# Shaping a minibinder against an AMP-binding enzyme

The starting design is a 63-residue, three-helix minibinder resting against an AMP-binding enzyme from Phenylobacterium sp.

Target sequence: MLKTHHAVAEVAVVGVPDTAQGEVPWAFIEPDPEIMATDVLAAELKGFLRREVGDKAAPAHILFGPLPKTPSGEVVRPLLRRIAETGEAGDVSGLADRAVAAHLVKLRAEALG

Starting design: SRERAEARRIVEILAQFIAFLDRAQLEEIGERFRRYLRDPDLSPLRRRIYEGLLAVVERRLRQ

Here is the predicted structure of the unmutated complex.
């Protein structure tokens, strides 16, 4: 069974348009502060989802880092979707910590090359 | 309990991915989860997880 749930503090999944599949999931994962190998976690999560849920449920990309939140603590999913789709954060004035958005933009650029 | 809270967290995580399945896929995994739940040797944690996931699937199928 999944041991990856112990290493994960929070997960946000957003749908991103895809030419072949219509829409595919991207997962943004904030790992537990006592961090382990995130590449192992990503592989385990994808493997589990493909075996037990289905190929369509497996995320196209998994990005690890703090999640963008409002000052009240709500994850800003539209921002995550925008970064995933375009590589740019856009308006970040609603975030408690704008550096989170900049970091995710960098991670997305590294993932897609 | 910790076990109950752990199962709830796992279900909440996995439910986000289940949202991308179509009806045929939801029916397939629902039957798979029902099969798992019929195993008398299923651990208490796994039983809670699959019960939660099955509830998510069934709710989607009713809509």

The binder's first helix lays I13, Q16 and F20 along the target's strands, while L14 and F17 reach its helical residues. Binder L21 and the second helix cover the target around E52 and V53, and the third helix touches target M1.

Nothing here is measured in a lab: every structure and outcome is computed. Each round makes one replacement in the parent sequence, the best design so far. Residues belong to the binder unless marked as the target's.

## R to L at position 9

Relative to the parent sequence, is R to L at position 9 predicted to bind tighter or looser?

Result: Much looser. R9, on the first helix, has no steady target contact, yet the leucine variant finds no reliable pose. The contacts do not explain the loss.

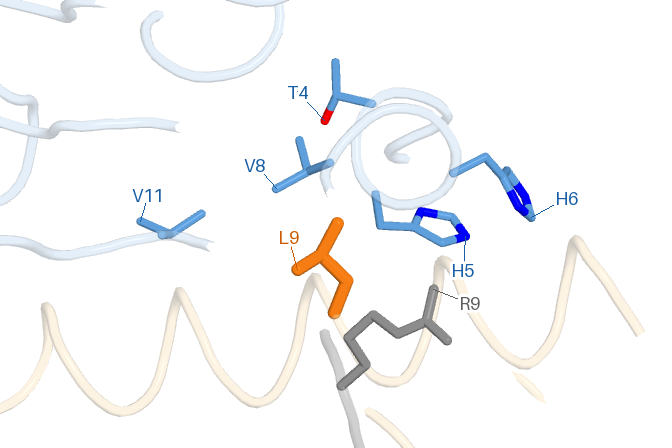
R to L at position 9, laid onto the earlier pose near target H5, V8 and V11, with the old side chain gray, the new one orange and target residues blue. The close-ups each come from a single predicted structure, whose polar contacts are dashed; a bond that most other predictions lack is treated as absent in the text.

## F to E at position 17

What about F to E at position 17: good idea or bad idea for binding?

Result: Bad idea; predicted binding drops sharply. F17 reaches from the first helix into a pocket lined by target V13, A27, L45, L49, A57 and P59. With glutamate, no convincing complex forms, probably because burying a charge among nonpolar residues is costly.

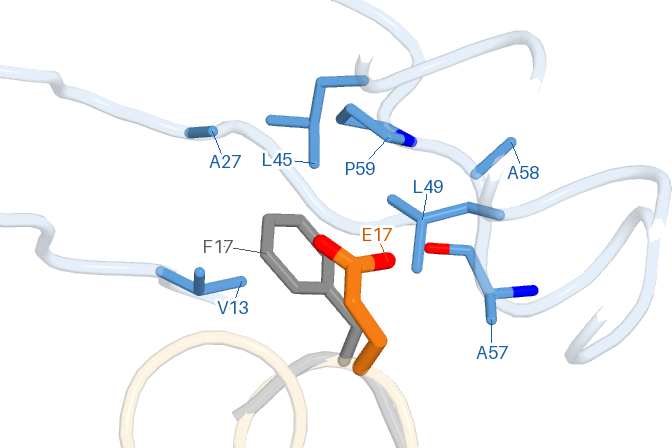
F to E at position 17, laid onto the earlier pose among target V13, A27, L45 and L49.

## Q to K at position 16

Is Q to K at position 16 expected to bind worse?

Result: Yes, worse. Q16, on the first helix, hydrogen-bonds to target R77 and the backbone of target V11 and V13, and rests against V13. Lysine leaves the pose uncertain, perhaps because it brings a long, positive side chain near the target's arginine.

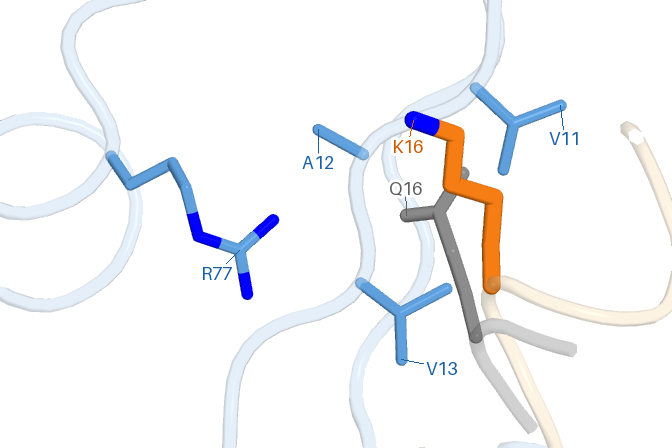
Q to K at position 16, beside target V11, V13 and R77.

## Q to M at position 16

Does Q to M at position 16 compromise predicted binding?

Result: Yes, severely, and no dependable pose emerges. Methionine is about as large as glutamine but lacks its amide, so it may crowd the target's strand without satisfying the polar groups there.

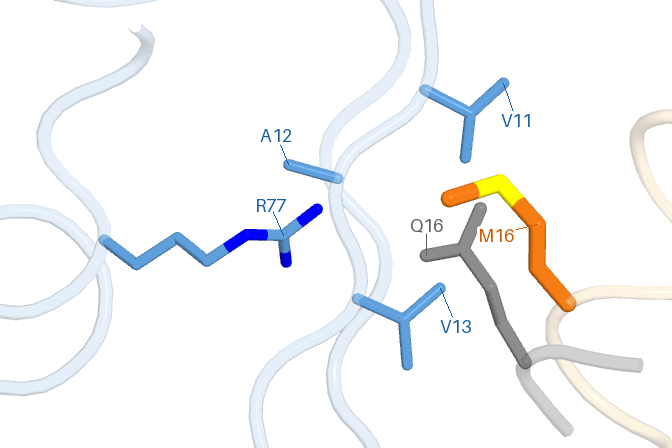
Q to M at position 16, beside target V11, V13 and R77.

## I to V at position 29

Is I to V at position 29 a stronger or weaker binder in the model?

Result: Stronger, and it becomes the parent sequence. Both side chains lean from the second helix onto target V53, but R9 now hydrogen-bonds to the backbone of target A9. Trimming a methyl group may let the binder settle a little differently.

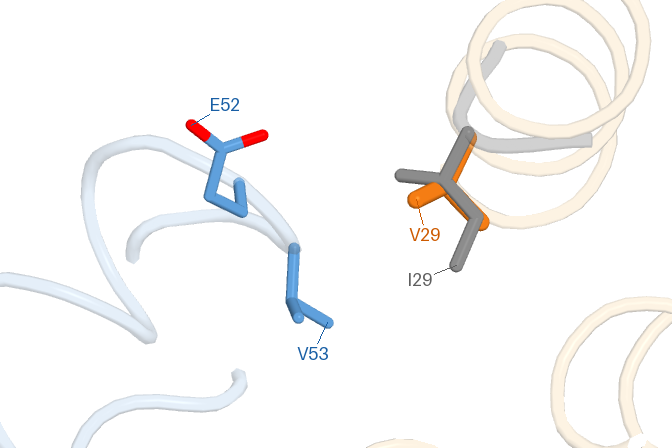
I to V at position 29, near target E52 and V53.

## L to Q at position 14

Does the model make L to Q at position 14 a tighter or a looser binder?

Result: Far looser. L14, on the first helix, lies against target F48, whereas the glutamine variant cannot be placed with confidence. A polar amide is probably a poor cover for that aromatic surface.

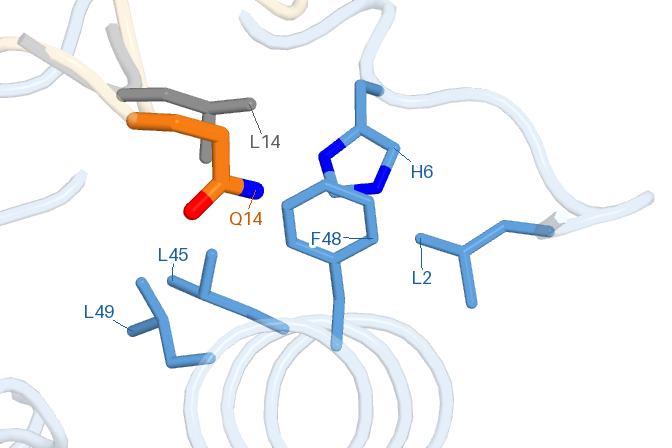
L to Q at position 14, near target L45, F48 and L49.

## R to Q at position 32

Is R to Q at position 32 a good idea for binding?

Result: No, predicted affinity falls. Both residues hydrogen-bond from the second helix to the backbone of target E52, and F20 even gains contact with target V14. The missing ingredient may be arginine's positive charge beside the acidic E52.

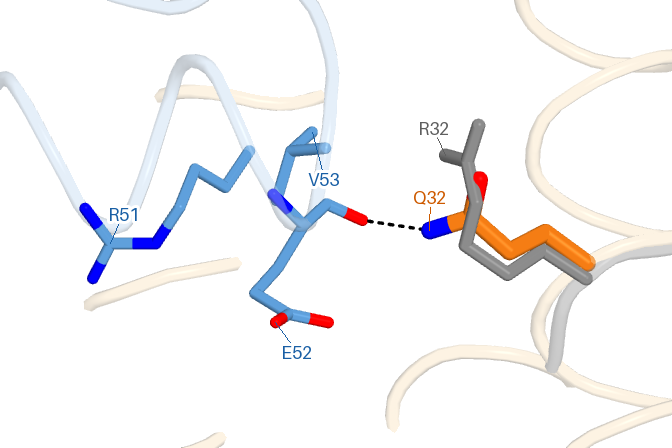
R to Q at position 32, near target R51, E52 and V53.

## Q to L at position 16

Should we expect Q to L at position 16 to bind worse?

Result: Yes, much worse. Leucine touches target V11 and V13 but gives up glutamine's hydrogen bonds. Elsewhere, L14 gains target L49 and F20 gains target V14, without rescuing the design. Like methionine, leucine may put too much nonpolar bulk against the target's backbone.

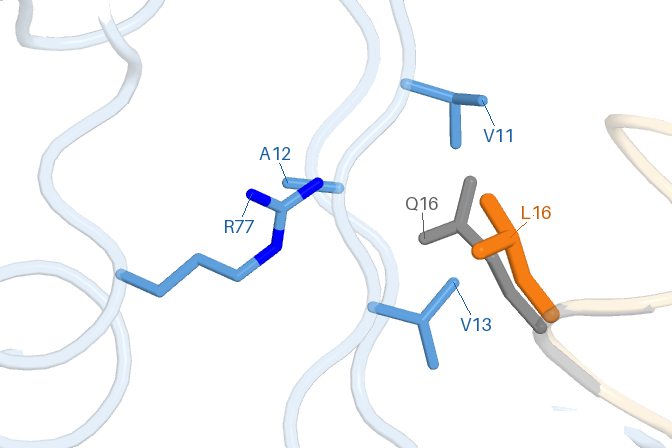
Q to L at position 16, beside target V11, V13 and R77.

## F to M at position 20

Does F to M at position 20 hurt modelled binding?

Result: Yes, badly. F20, on the first helix, spreads over target V13, G15, E23, V24 and P25, while methionine yields no settled pose. Glycine leaves a shallow, open surface, which a flat ring probably covers better than a flexible chain.

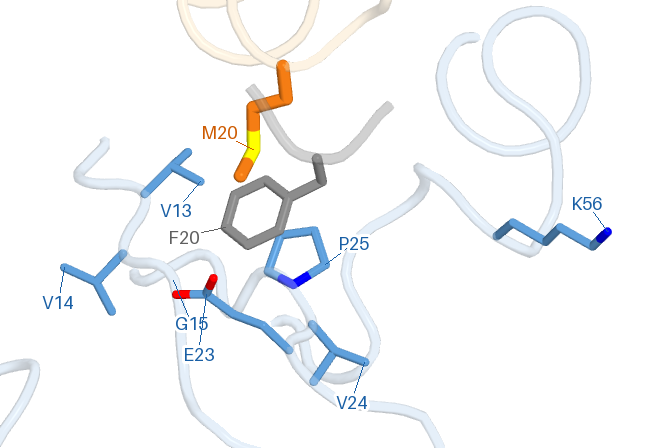
F to M at position 20, over target V13, G15, E23 and P25.

## I to L at position 49

Is I to L at position 49 predicted to be stronger or weaker?

Result: Neither; it is about on par, and the parent sequence stays. I49, on the third helix, has no lasting target contact, and leucine only grazes target L2. So peripheral a site seems to accept either shape.

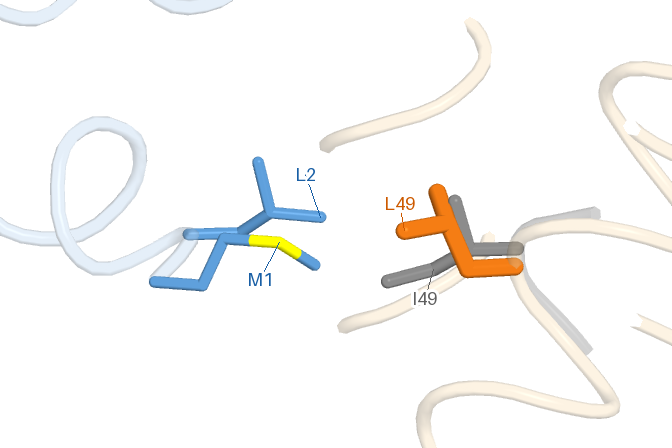
I to L at position 49, near target M1 and L2.

## L to I at position 21

Tighter or looser: what is predicted for L to I at position 21?

Result: Tighter, so it carries forward. In the parent sequence, this loop leucine contacts only target V53; isoleucine reaches target A57 as well. Q25 also trades its contact with target K56 for a hydrogen bond to the target's V53 backbone. Branching nearer the main chain may fit this corner more snugly.

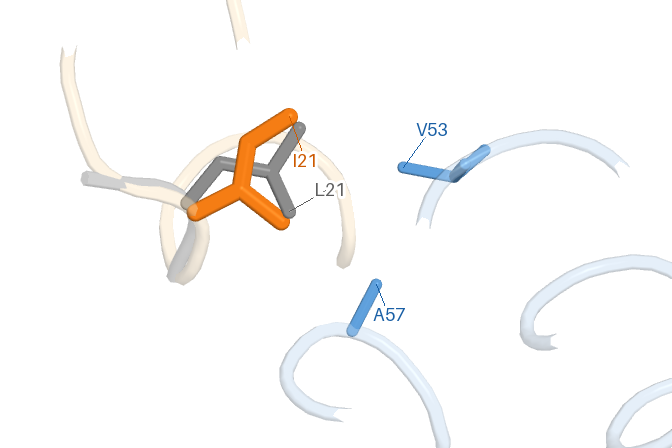
L to I at position 21, against target V53 and A57.

## Q to P at position 16

And Q to P at position 16: good idea or bad idea?

Result: Good idea; predicted affinity rises, and this becomes the parent sequence. Proline loses glutamine's hydrogen bonds but still rests on target V13, while I13 shifts from target V11 to target L2, H5 and V8.

Those hydrogen bonds are therefore dispensable in this setting. Unlike lysine, methionine and leucine, proline is compact, and it may also bend the helix into a better fit. Those earlier replacements were made in other parents, so the comparison is imperfect.

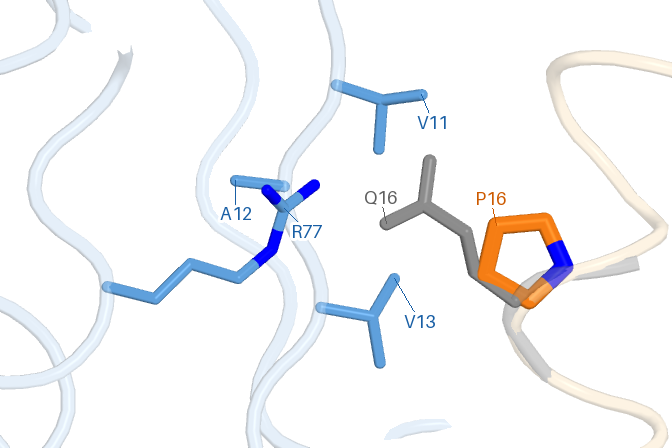
Q to P at position 16, beside target V11, V13 and R77.

## R to N at position 46

Will R to N at position 46 bind worse in the model?

Result: No, about equally, and the parent sequence is unchanged. R46 reaches from the third helix to target M1, which the shorter asparagine merely brushes. That contact apparently contributes little.

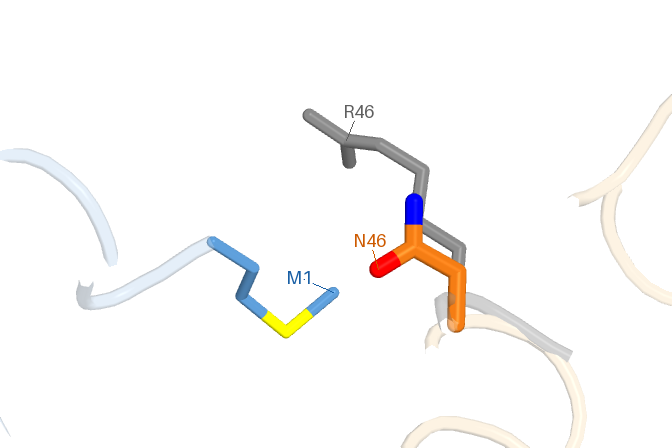
R to N at position 46, near target M1.

## F to Y at position 33

Does F to Y at position 33 compromise expected binding?

Result: Yes, it does. F33, on the second helix, only skims target E52, whereas tyrosine presses against it and hydrogen-bonds to its backbone. Y50 also gains a bond to that glutamate. However, Y36 loses both its bond and its packing there, and I13 loses target L2. The new contacts seem to displace more useful ones.

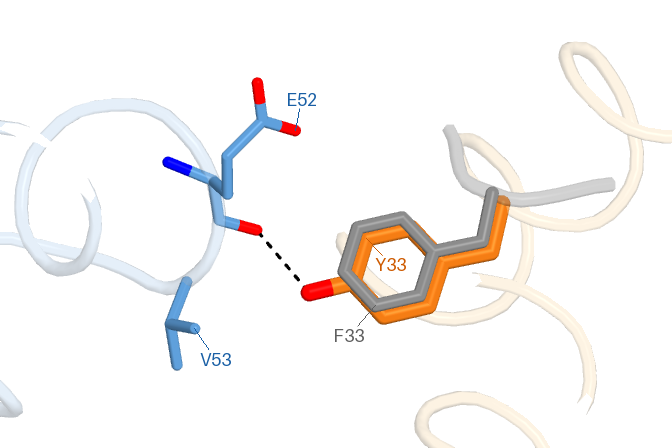
F to Y at position 33, near target E52 and V53.

## Q to E at position 25

Is Q to E at position 25 computed to bind more strongly or more weakly?

Result: Much more weakly. Q25, on the second helix, hydrogen-bonds to the backbone of target V53. Glutamate loses that bond and makes only a glancing contact with target K56. A likely reason is that an amide can donate a hydrogen bond to a backbone carbonyl, while a carboxylate cannot.

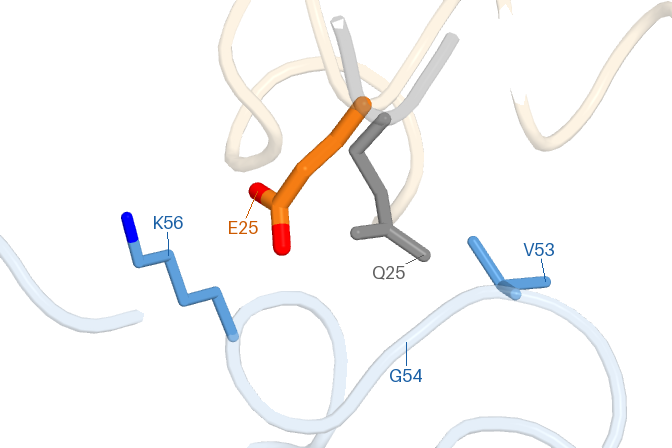
Q to E at position 25, near target V53, G54 and K56.

## E to Y at position 12

Is E to Y at position 12 modelled as tighter or looser?

Result: Neither; it about matches the parent sequence and is not kept. E12, on the first helix, hardly meets target V11. Tyrosine packs against it and hydrogen-bonds to target E10, but R9 loses its bond to target A9. The gains and the loss may cancel.

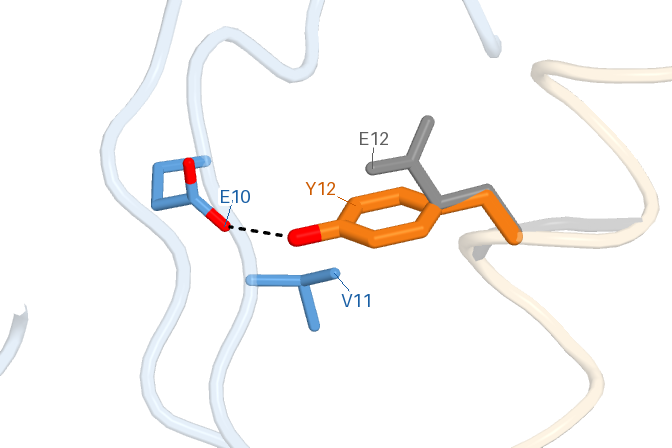
E to Y at position 12, near target E10 and V11.

## I to M at position 21

Is I to M at position 21 a good or a bad idea?

Result: Bad idea; predicted binding falls steeply. I21 sits against target V53 and A57, and methionine produces no trustworthy pose. All three residues seen here are hydrophobic, so shape probably decides, with the long, unbranched chain fitting poorly.

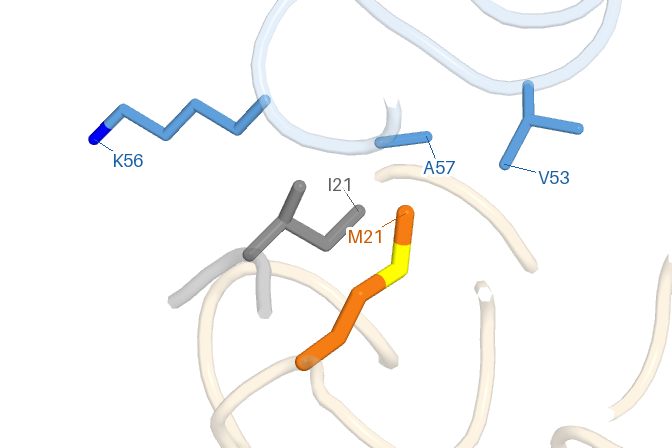
I to M at position 21, near target V53, K56 and A57.

## The final design

The best design combines I to V at position 29, L to I at position 21 and Q to P at position 16. It is predicted to bind far better than the starting design, with a confidently modelled interface.

Final sequence: SRERAEARRIVEILAPFIAFIDRAQLEEVGERFRRYLRDPDLSPLRRRIYEGLLAVVERRLRQ

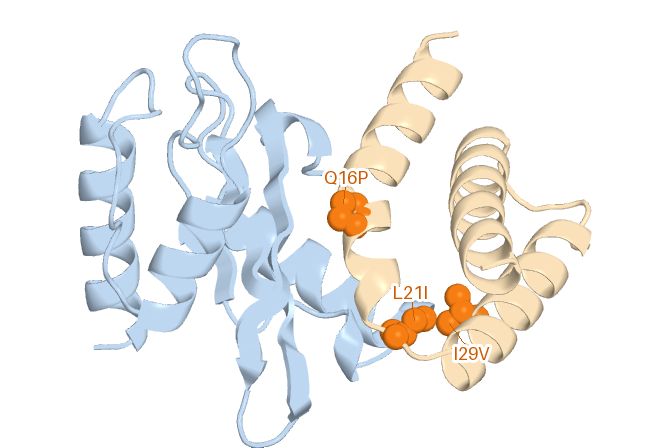
The whole final complex, with the target pale blue, the binder pale orange and the side chains that differ from the start as orange spheres.

## What this target wants

The predictions favor a nonpolar center: F17 in the pocket between the target's strands and helices, the F20 ring over target G15 and P25, and L14 against target F48. Beside these, they prefer compact side chains, with I21 and V29 on target V53 and P16 on target V13.

Around that center, they favor polar groups that suit their partners: the Q25 amide at the target's V53 backbone, and R32 and Y36 at target E52. R9 is worth keeping, although the reason is unclear. Positions 12, 46 and 49 tolerate the replacements tried.

The predictions argue against a charge at 17 or a polar amide at 14, methionine at 20 or 21, lysine, methionine or leucine at 16, glutamate at 25, and tyrosine at 33. They also suggest judging each new contact by what it displaces elsewhere.